# Mutating a nanobody against a DUF7662 domain

The target is a bacterial DUF7662 domain-containing protein.

Target sequence: MSKYDPLREWLANAPVHSGEETLSFSQIEILLGFSLPASATHHRAWWANPSSDGYHPYAQSWLVAGWQVDTVDQSQQWVRFRRRKKTQ

Starting nanobody, numbered sequentially rather than by an antibody scheme: QVQLVESGGGLVQAGGSLRLSCAASGLSVSNSVLGWFRQAPGKEREFVAAIFTDGSTGYADSVKGRFTISRDNSKNTQYLQMNSLKPEDTAVYYCAAIALLLRSRGPPNEYWGQGTQVTVSS

Co-folded model of the target and the binder:
């Protein structure tokens, strides 16, 4: 269980016809109930879609839900997620 | 058409209390995830508190035990009760909402109030 589980659940519950979900960093913080780390604002790698093992619980929130980061804009503080593959 | 209006800010001595209100129109607070943020001069805006549709809450570590977020569905209003105030709590406080029934494509569908100043003197 991860403190990032509310983001995973929000993405998992996205409408099935939605292929993209854009969230501001503030929306994510409201959903999580805590502040994002400074790395989310200052280090693009924080938003990476890791292909290796799972000691990145923040990335597991979107990857396990079947989503990946498509675009991040750290200056305007938003991130766009896109589904990784078509709904079966 | 969504509007959030904060009130209740002001000047208070350290150790004192304030209650902020955020009245909503154009959305239902019962179907929204609600929150408060604050921004002190020269600092980045920071998360303070959130209340979810099921009534569960989350708080920044710096305010836990001192601040309480709540809502009154009959008045379509959320509140932030701030106790044991410290000078470091001085900031403009903003209420925010994610309106779950108004989800749409495009820019994030979050809504913000105009902000209310809280000043805590030593």
């Amino acid at each position: 269980m991860s403190k990032y589980d509310p983001l995973r659940e929000w993405l998992a519950n996205a409408p099935v016809h939605s292929g993209e979900e854009t969230l501001s960093f503030s929306q994510i913080e409201i959903l999580l109930g805590f502040s994002l780390p400074a790395s989310a604002t200052h280090h693009r790698a924080w938003w990476a879609n890791p292909s290796s093992d799972g000691y990145h619980p923040y990335a597991q929130s979107w990857l396990v839900a079947g989503w990946q980061v498509d675009t991040v804009d750290q200056s305007q503080q938003w991130v766009r997620f896109r589904r990784r593959k078509k709904t079966q | 058409q969504v509007q959030l209006v904060e009130s209740g800010g002001g000047l208070v001595q350290a150790g004192g209390s304030l209650r902020l209100s955020c009245a909503a129109s154009g959305l239902s607070v019962s179907n929204s995830v609600l929150g408060w943020f604050r921004q002190a001069p020269g600092k980045e805006r920071e998360f303070v508190a959130a209340i979810f549709t099921d009534g569960s809450t989350g708080y920044a570590d710096s305010v836990k035990g001192r601040f309480t977020i709540s809502r009154d569905n009959s008045k379509n209003t959320q509140y932030l009760q701030m106790n044991s105030l410290k000078p470091e709590d001085t900031a403009v406080y903003y209420c925010a909402a994610i309106a779950l029934l108004l989800r749409s494509r495009g820019p994030p569908n979050e809504y913000w109030g105009q902000g209310t100043q809280v000043t805590v003197s030593s």

All structures and binding effects here are computed, not measured.

## F to Y at position 52

Binder F52, in CDR2, rests against target L31. The predicted interaction is essentially unaffected by tyrosine. Y52 trades that contact for packing on target I30 and a hydrogen bond to its backbone, changes that may offset each other. The starting design remains the template, the best design so far and the basis of the next variant.

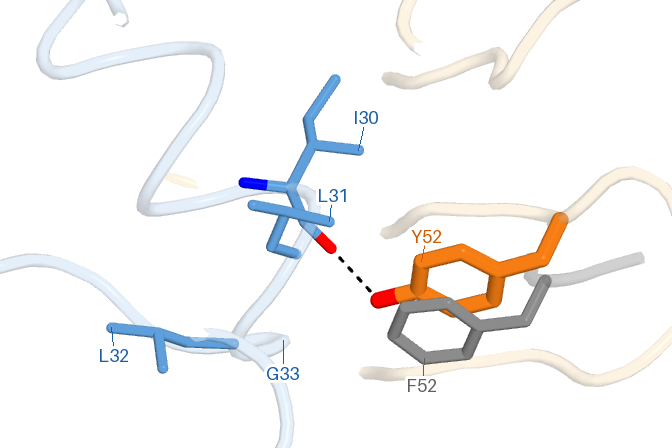
F to Y at position 52 near target I30, L31 and G33, with the old side chain gray, the new orange and target residues blue. Each close-up shows one of several predicted models, with close polar atoms joined by dashes; the text counts only contacts that most of the models share.

## R to F at position 103

In CDR3, binder R103 lies against target W10 and forms a salt bridge with target E21. Given phenylalanine, the binder is predicted to bind worse. No reliable pose emerges, so the cause is uncertain, but a rigid ring may fit poorly where a flexible chain lay. R103 stays.

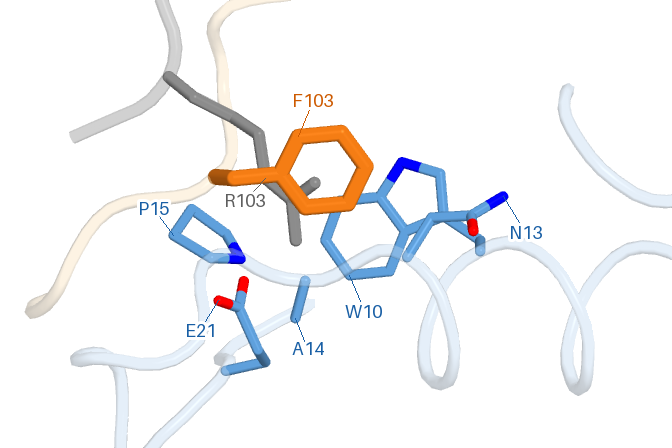
R to F at position 103, laid onto the earlier pose, near target W10, P15 and E21.

## V to P at position 33

Binder V33, in CDR1, packs against I30 on a target helix. With proline in the sequence, predicted affinity is higher. P33 only grazes I30, but contacts appear in CDR3: binder R103 meets target P15, binder R105 pairs with target E20, and binder P107 reaches target W78. Proline restricts the backbone and may help seat the neighboring loops. This variant becomes the template.

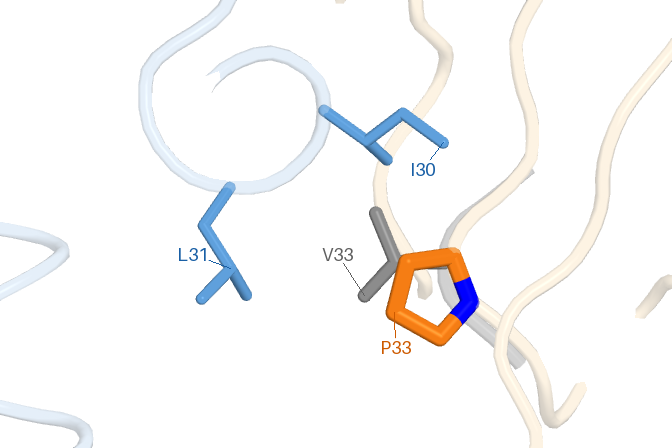
V to P at position 33, beside target I30 and L31.

## S to Y at position 104 and R to Q at position 105

Binder S104 brushes target T22. Binder R105 forms a salt bridge with target E20 but also sits near the like charges of target R80 and R82. The modelled interaction is about the same with both mutations. Y104 skims target P15, and Q105 finds no lasting partner. Losing an attraction along with nearby repulsion may even out. Neither mutation is kept.

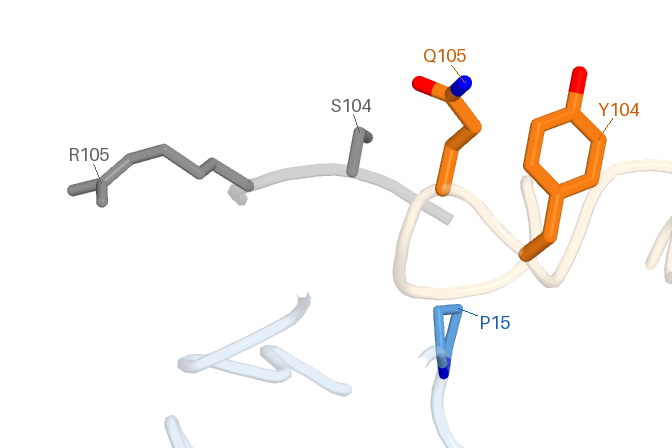
S to Y at position 104 and R to Q at position 105 near target P15, with the old binder laid onto the new pose.

## P to A at position 108

Binder P108, in CDR3, lies against target T22, L23 and Q27. With alanine, the binder is expected to bind about as well as before. A108 holds no consistent contact, which suggests that the proline's packing contributes little. The template is unchanged.

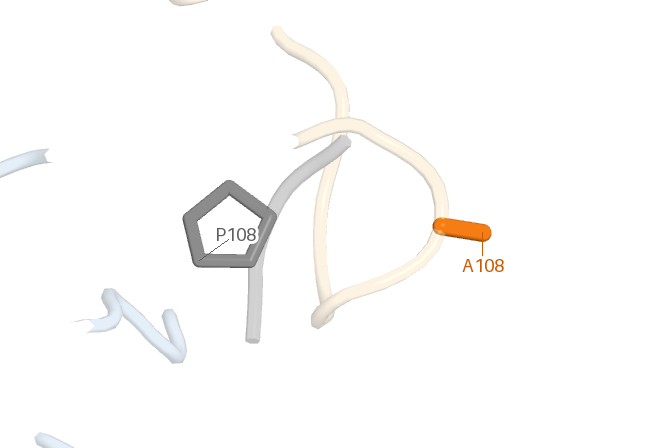
P to A at position 108, with the old binder laid onto the new pose and no target residue close enough to draw.

## P to T at position 108

Threonine, branched and polar, now replaces the same proline beside target T22, L23 and Q27. Expected affinity is about level. T108 makes no persistent contact, and binder R105 loses its salt bridge with target E20, so that pairing also looks dispensable. P108 stays.

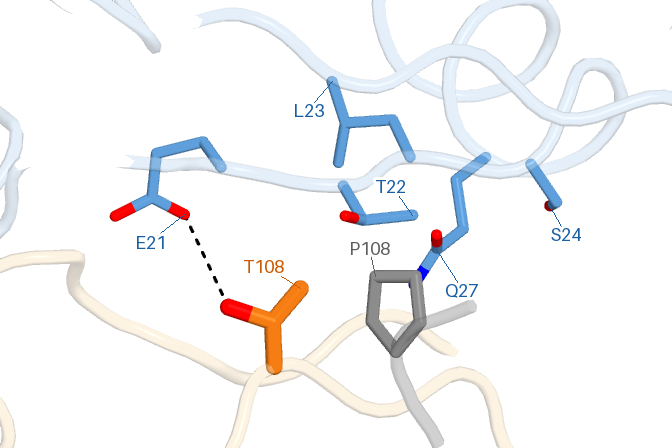
P to T at position 108, near target T22, L23 and Q27.

## F to Q at position 52 and S to R at position 104

In the current template, binder F52 covers target L31, L32 and G33, while binder S104 just reaches target T22. The predicted interaction benefits from the pair. Q52 packs on L31 and hydrogen-bonds to the backbone of target I30. R104 has no regular partner, and binder P107 leaves target W78.

Glutamine may suit the end of this helix, where backbone carbonyls can accept hydrogen bonds. Yet tyrosine also bonded to that backbone without a gain, and neither mutation is tested alone, so the credit cannot be assigned. Both enter the template.

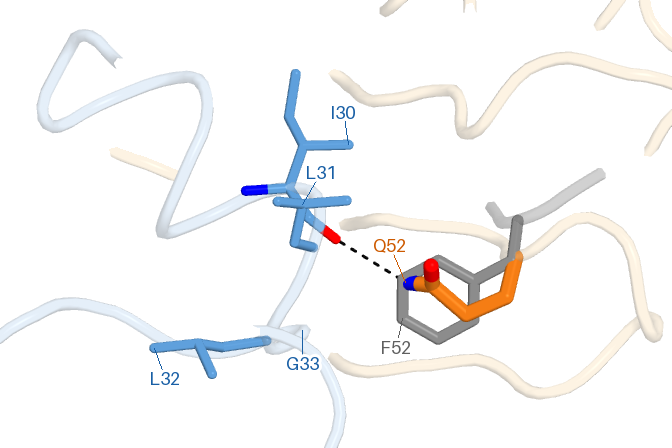
F to Q at position 52, beside target I30, L31, L32 and G33.

## G to Y at position 35

Binder G35, in CDR1, makes glancing contact with target I30. Given tyrosine, the binder is predicted to bind far worse. The prediction settles on no dependable pose. Glycine probably leaves room for the target helix that a large ring would fill. G35 stays.

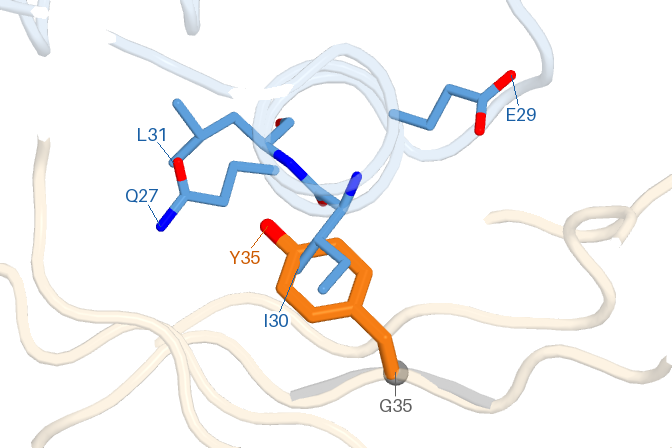
G to Y at position 35, laid onto the earlier pose, near target Q27, E29, I30 and L31.

## L to G at position 34 and L to I at position 100

Binder L34 is at the margin of target I30, and binder L100, in CDR3, rests on target W10. With both mutations, computed affinity is little changed. G34 still grazes I30, and I100 still packs on W10, plausibly because one aliphatic side chain serves as well as another against this ring. Neither is kept.

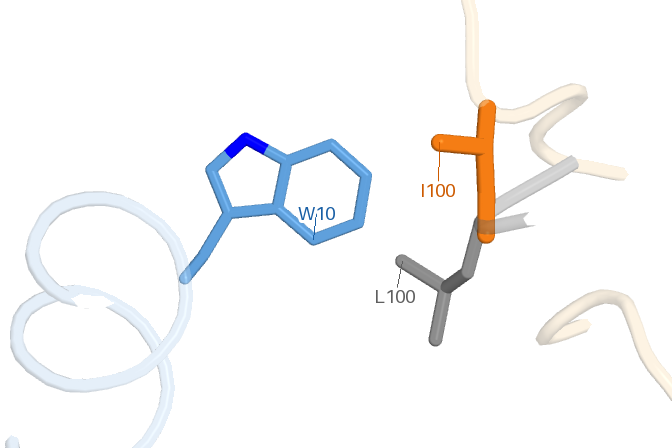
L to I at position 100, beside target W10.

## R to A at position 103 and N to Y at position 109

Binder R103 now spans target W10, A14 and P15 and pairs with E21. The backbone of binder N109 hydrogen-bonds to target Q27. The predicted interaction is largely unaffected.

A103 only brushes P15, and Y109 only brushes Q27. Binder P108 swaps its packing on target T22 and Q27 for a backbone hydrogen bond to Q27, while binder P107 settles on T22. This rearrangement may compensate, or phenylalanine's earlier cost may reflect its shape more than the lost salt bridge. The template stands.

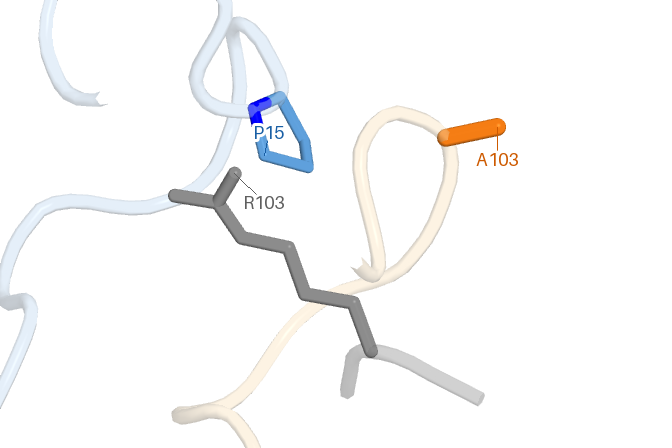
R to A at position 103 near target P15, with the old binder laid onto the new pose.

## G to H at position 35 and E to N at position 110

Binder G35 lies just within reach of target I30. Binder E110, in CDR3, hydrogen-bonds to target S24 and packs on Q27. With these mutations, the binder is expected to bind much worse.

H35 presses on I30, N110 hardly reaches Q27, and the pose shifts. Binder I98 loses target L31, and binder P108 loses target T22 and L23. Crowding at position 35 would agree with the tyrosine result, although N110 may share the blame. Both are discarded.

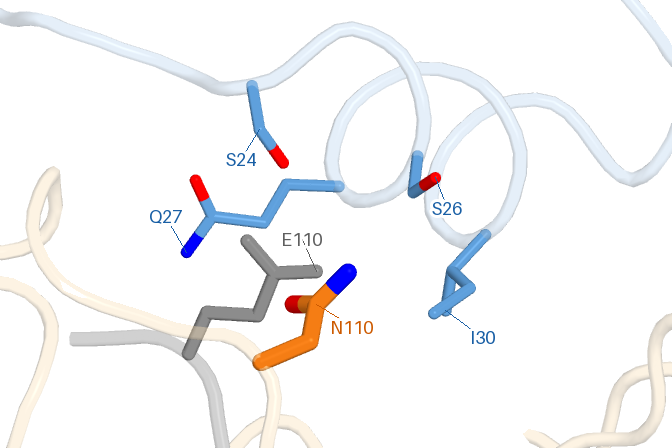
E to N at position 110, near target S24, S26, Q27 and I30.

## Y to W at position 59 and P to L at position 108

Binder Y59, in CDR2, shares a backbone-to-backbone hydrogen bond with target G33, and binder P108 contacts target T22, L23 and Q27. With both replaced, expected affinity is about the same. W59 preserves the bond, which needs no side-chain atoms. L108, like alanine and threonine, finds no stable contact. Neither is carried forward.

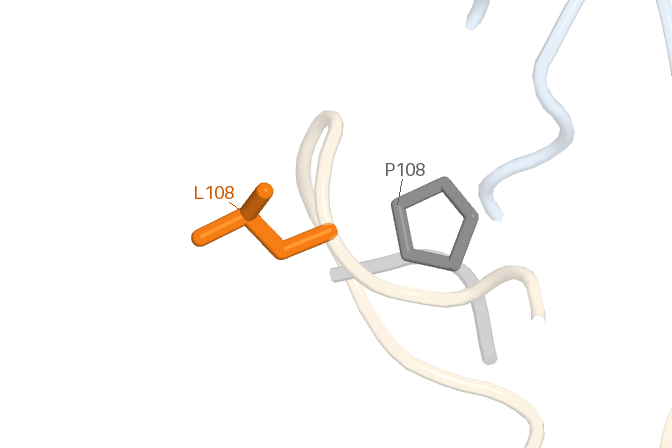
P to L at position 108, with the old binder laid onto the new pose and no target residue close enough to draw.

## I to F at position 98 and L to W at position 100

In CDR3, binder I98 touches target W10, Q27, I30 and L31, and binder L100 touches W10. The modelled interaction is roughly unaffected by the two aromatics. F98 packs on target L23 and Q27, W100 covers W10 and L31, and binder N109 loses its backbone bond to Q27. The larger rings seem to redistribute packing without improving it. The template is retained.

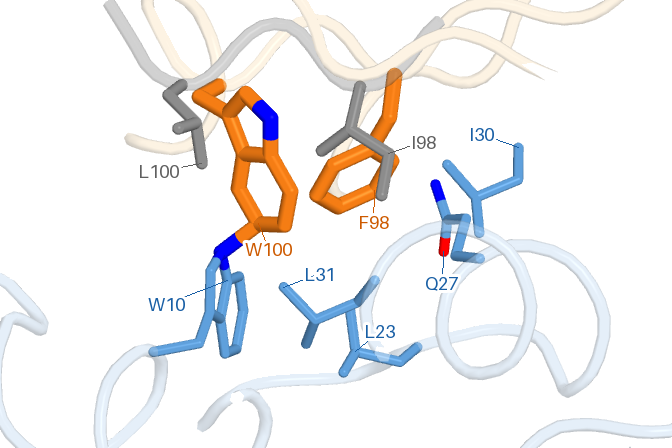
I to F at position 98 and L to W at position 100, near target W10, L23, Q27, I30 and L31.

## E to L at position 110

Binder E110 hydrogen-bonds to target S24 and leans on Q27. Given leucine, the binder is predicted to bind better. L110 gives up the bond and packs on target S26 and Q27, while binder P108 loses its packing on target T22, L23 and Q27. Burying a carboxylate costs favorable contact with water, so a nonpolar side chain may sit more easily against the start of this helix. L110 joins the template.

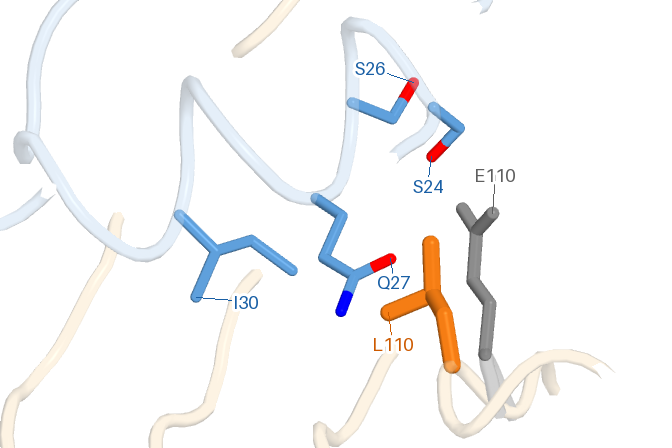
E to L at position 110, near target S24, S26, Q27 and I30.

## P to R at position 107 and N to Q at position 109

Binder P107 has no consistent target contact, and binder N109 grazes target Q27. With both mutations, predicted affinity is higher. R107 only skims target T22, and Q109 remains at the edge of Q27. These slight contacts do not explain the gain. The pair enters the template together.

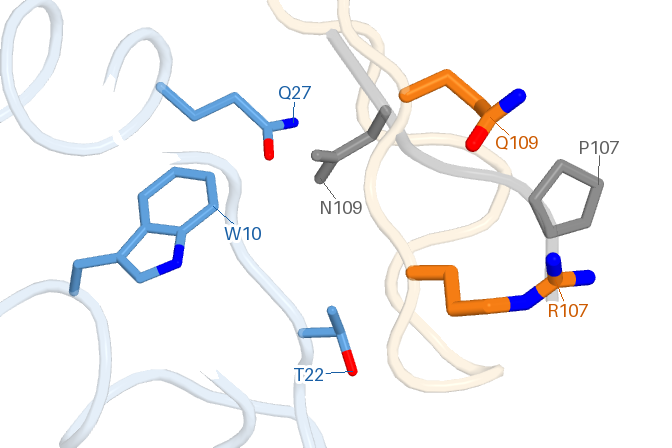
P to R at position 107 and N to Q at position 109, near target W10, T22 and Q27.

## G to L at position 106

Binder G106, in CDR3, makes a backbone-to-backbone hydrogen bond with T22 on a target strand. The predicted interaction suffers with leucine. L106 loses that bond and packs on target P15, while binder R103 loses its packing on target W10 and A14 and its hydrogen bond to the W10 backbone. Glycine probably permits a loop shape that leucine cannot adopt. G106 stays.

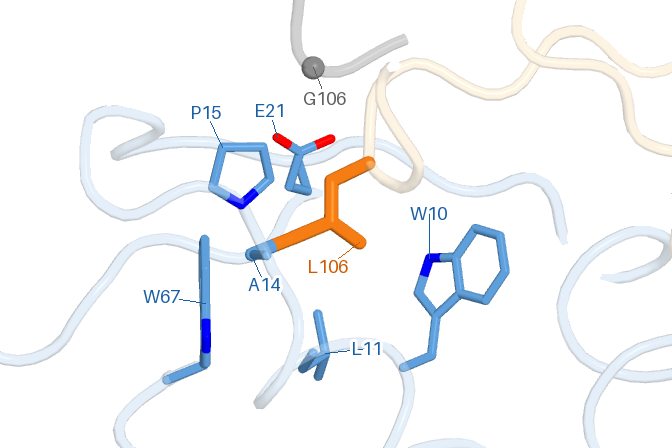
G to L at position 106 near target W10, A14, P15 and E21, with the old binder laid onto the new pose.

## What this target wants from a binder

The best design carries P33, Q52, R104, R107, Q109 and L110. It is predicted to bind far better than the start, with a confidently modelled interface.

Final sequence: QVQLVESGGGLVQAGGSLRLSCAASGLSVSNSPLGWFRQAPGKEREFVAAIQTDGSTGYADSVKGRFTISRDNSKNTQYLQMNSLKPEDTAVYYCAAIALLLRRRGRPQLYWGQGTQVTVSS

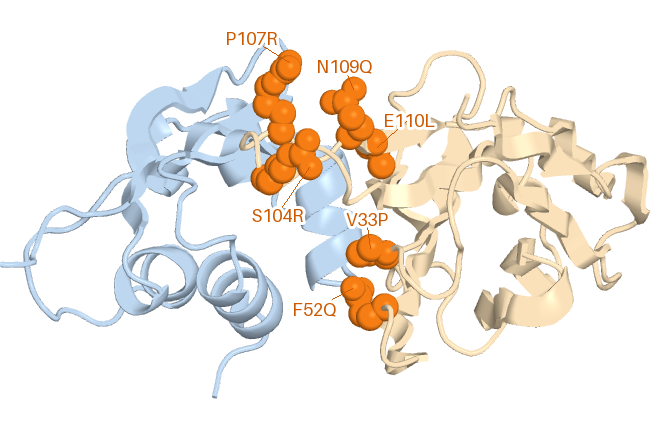
The final complex, with the target pale blue, the binder pale orange and the side chains that differ from the start as orange spheres.

The predictions favor mostly nonpolar cover for the target helix from S26 to L31. Binder P33, F37, A50, I98, L110 and W112 provide it, and binder F47 extends it over the following loop. Of these, proline at 33 and leucine at 110 each improve the prediction alone. Target W10 accepts aliphatic or aromatic packing from binder position 100.

The favored design also hydrogen-bonds to the target's backbone: binder Q52 to I30, Y59 to G33, G106 to T22 and R103 to W10. Binder R103 pairs with target E21 as well, though alanine is tolerated there alongside Y109. Binder Q52 with R104, and R107 with Q109, are supported only as pairs, and position 108 tolerates varied side chains.

Above all, the predictions favor keeping glycine at binder positions 35 and 106, and avoiding rings at 35, leucine at 106 and phenylalanine at 103.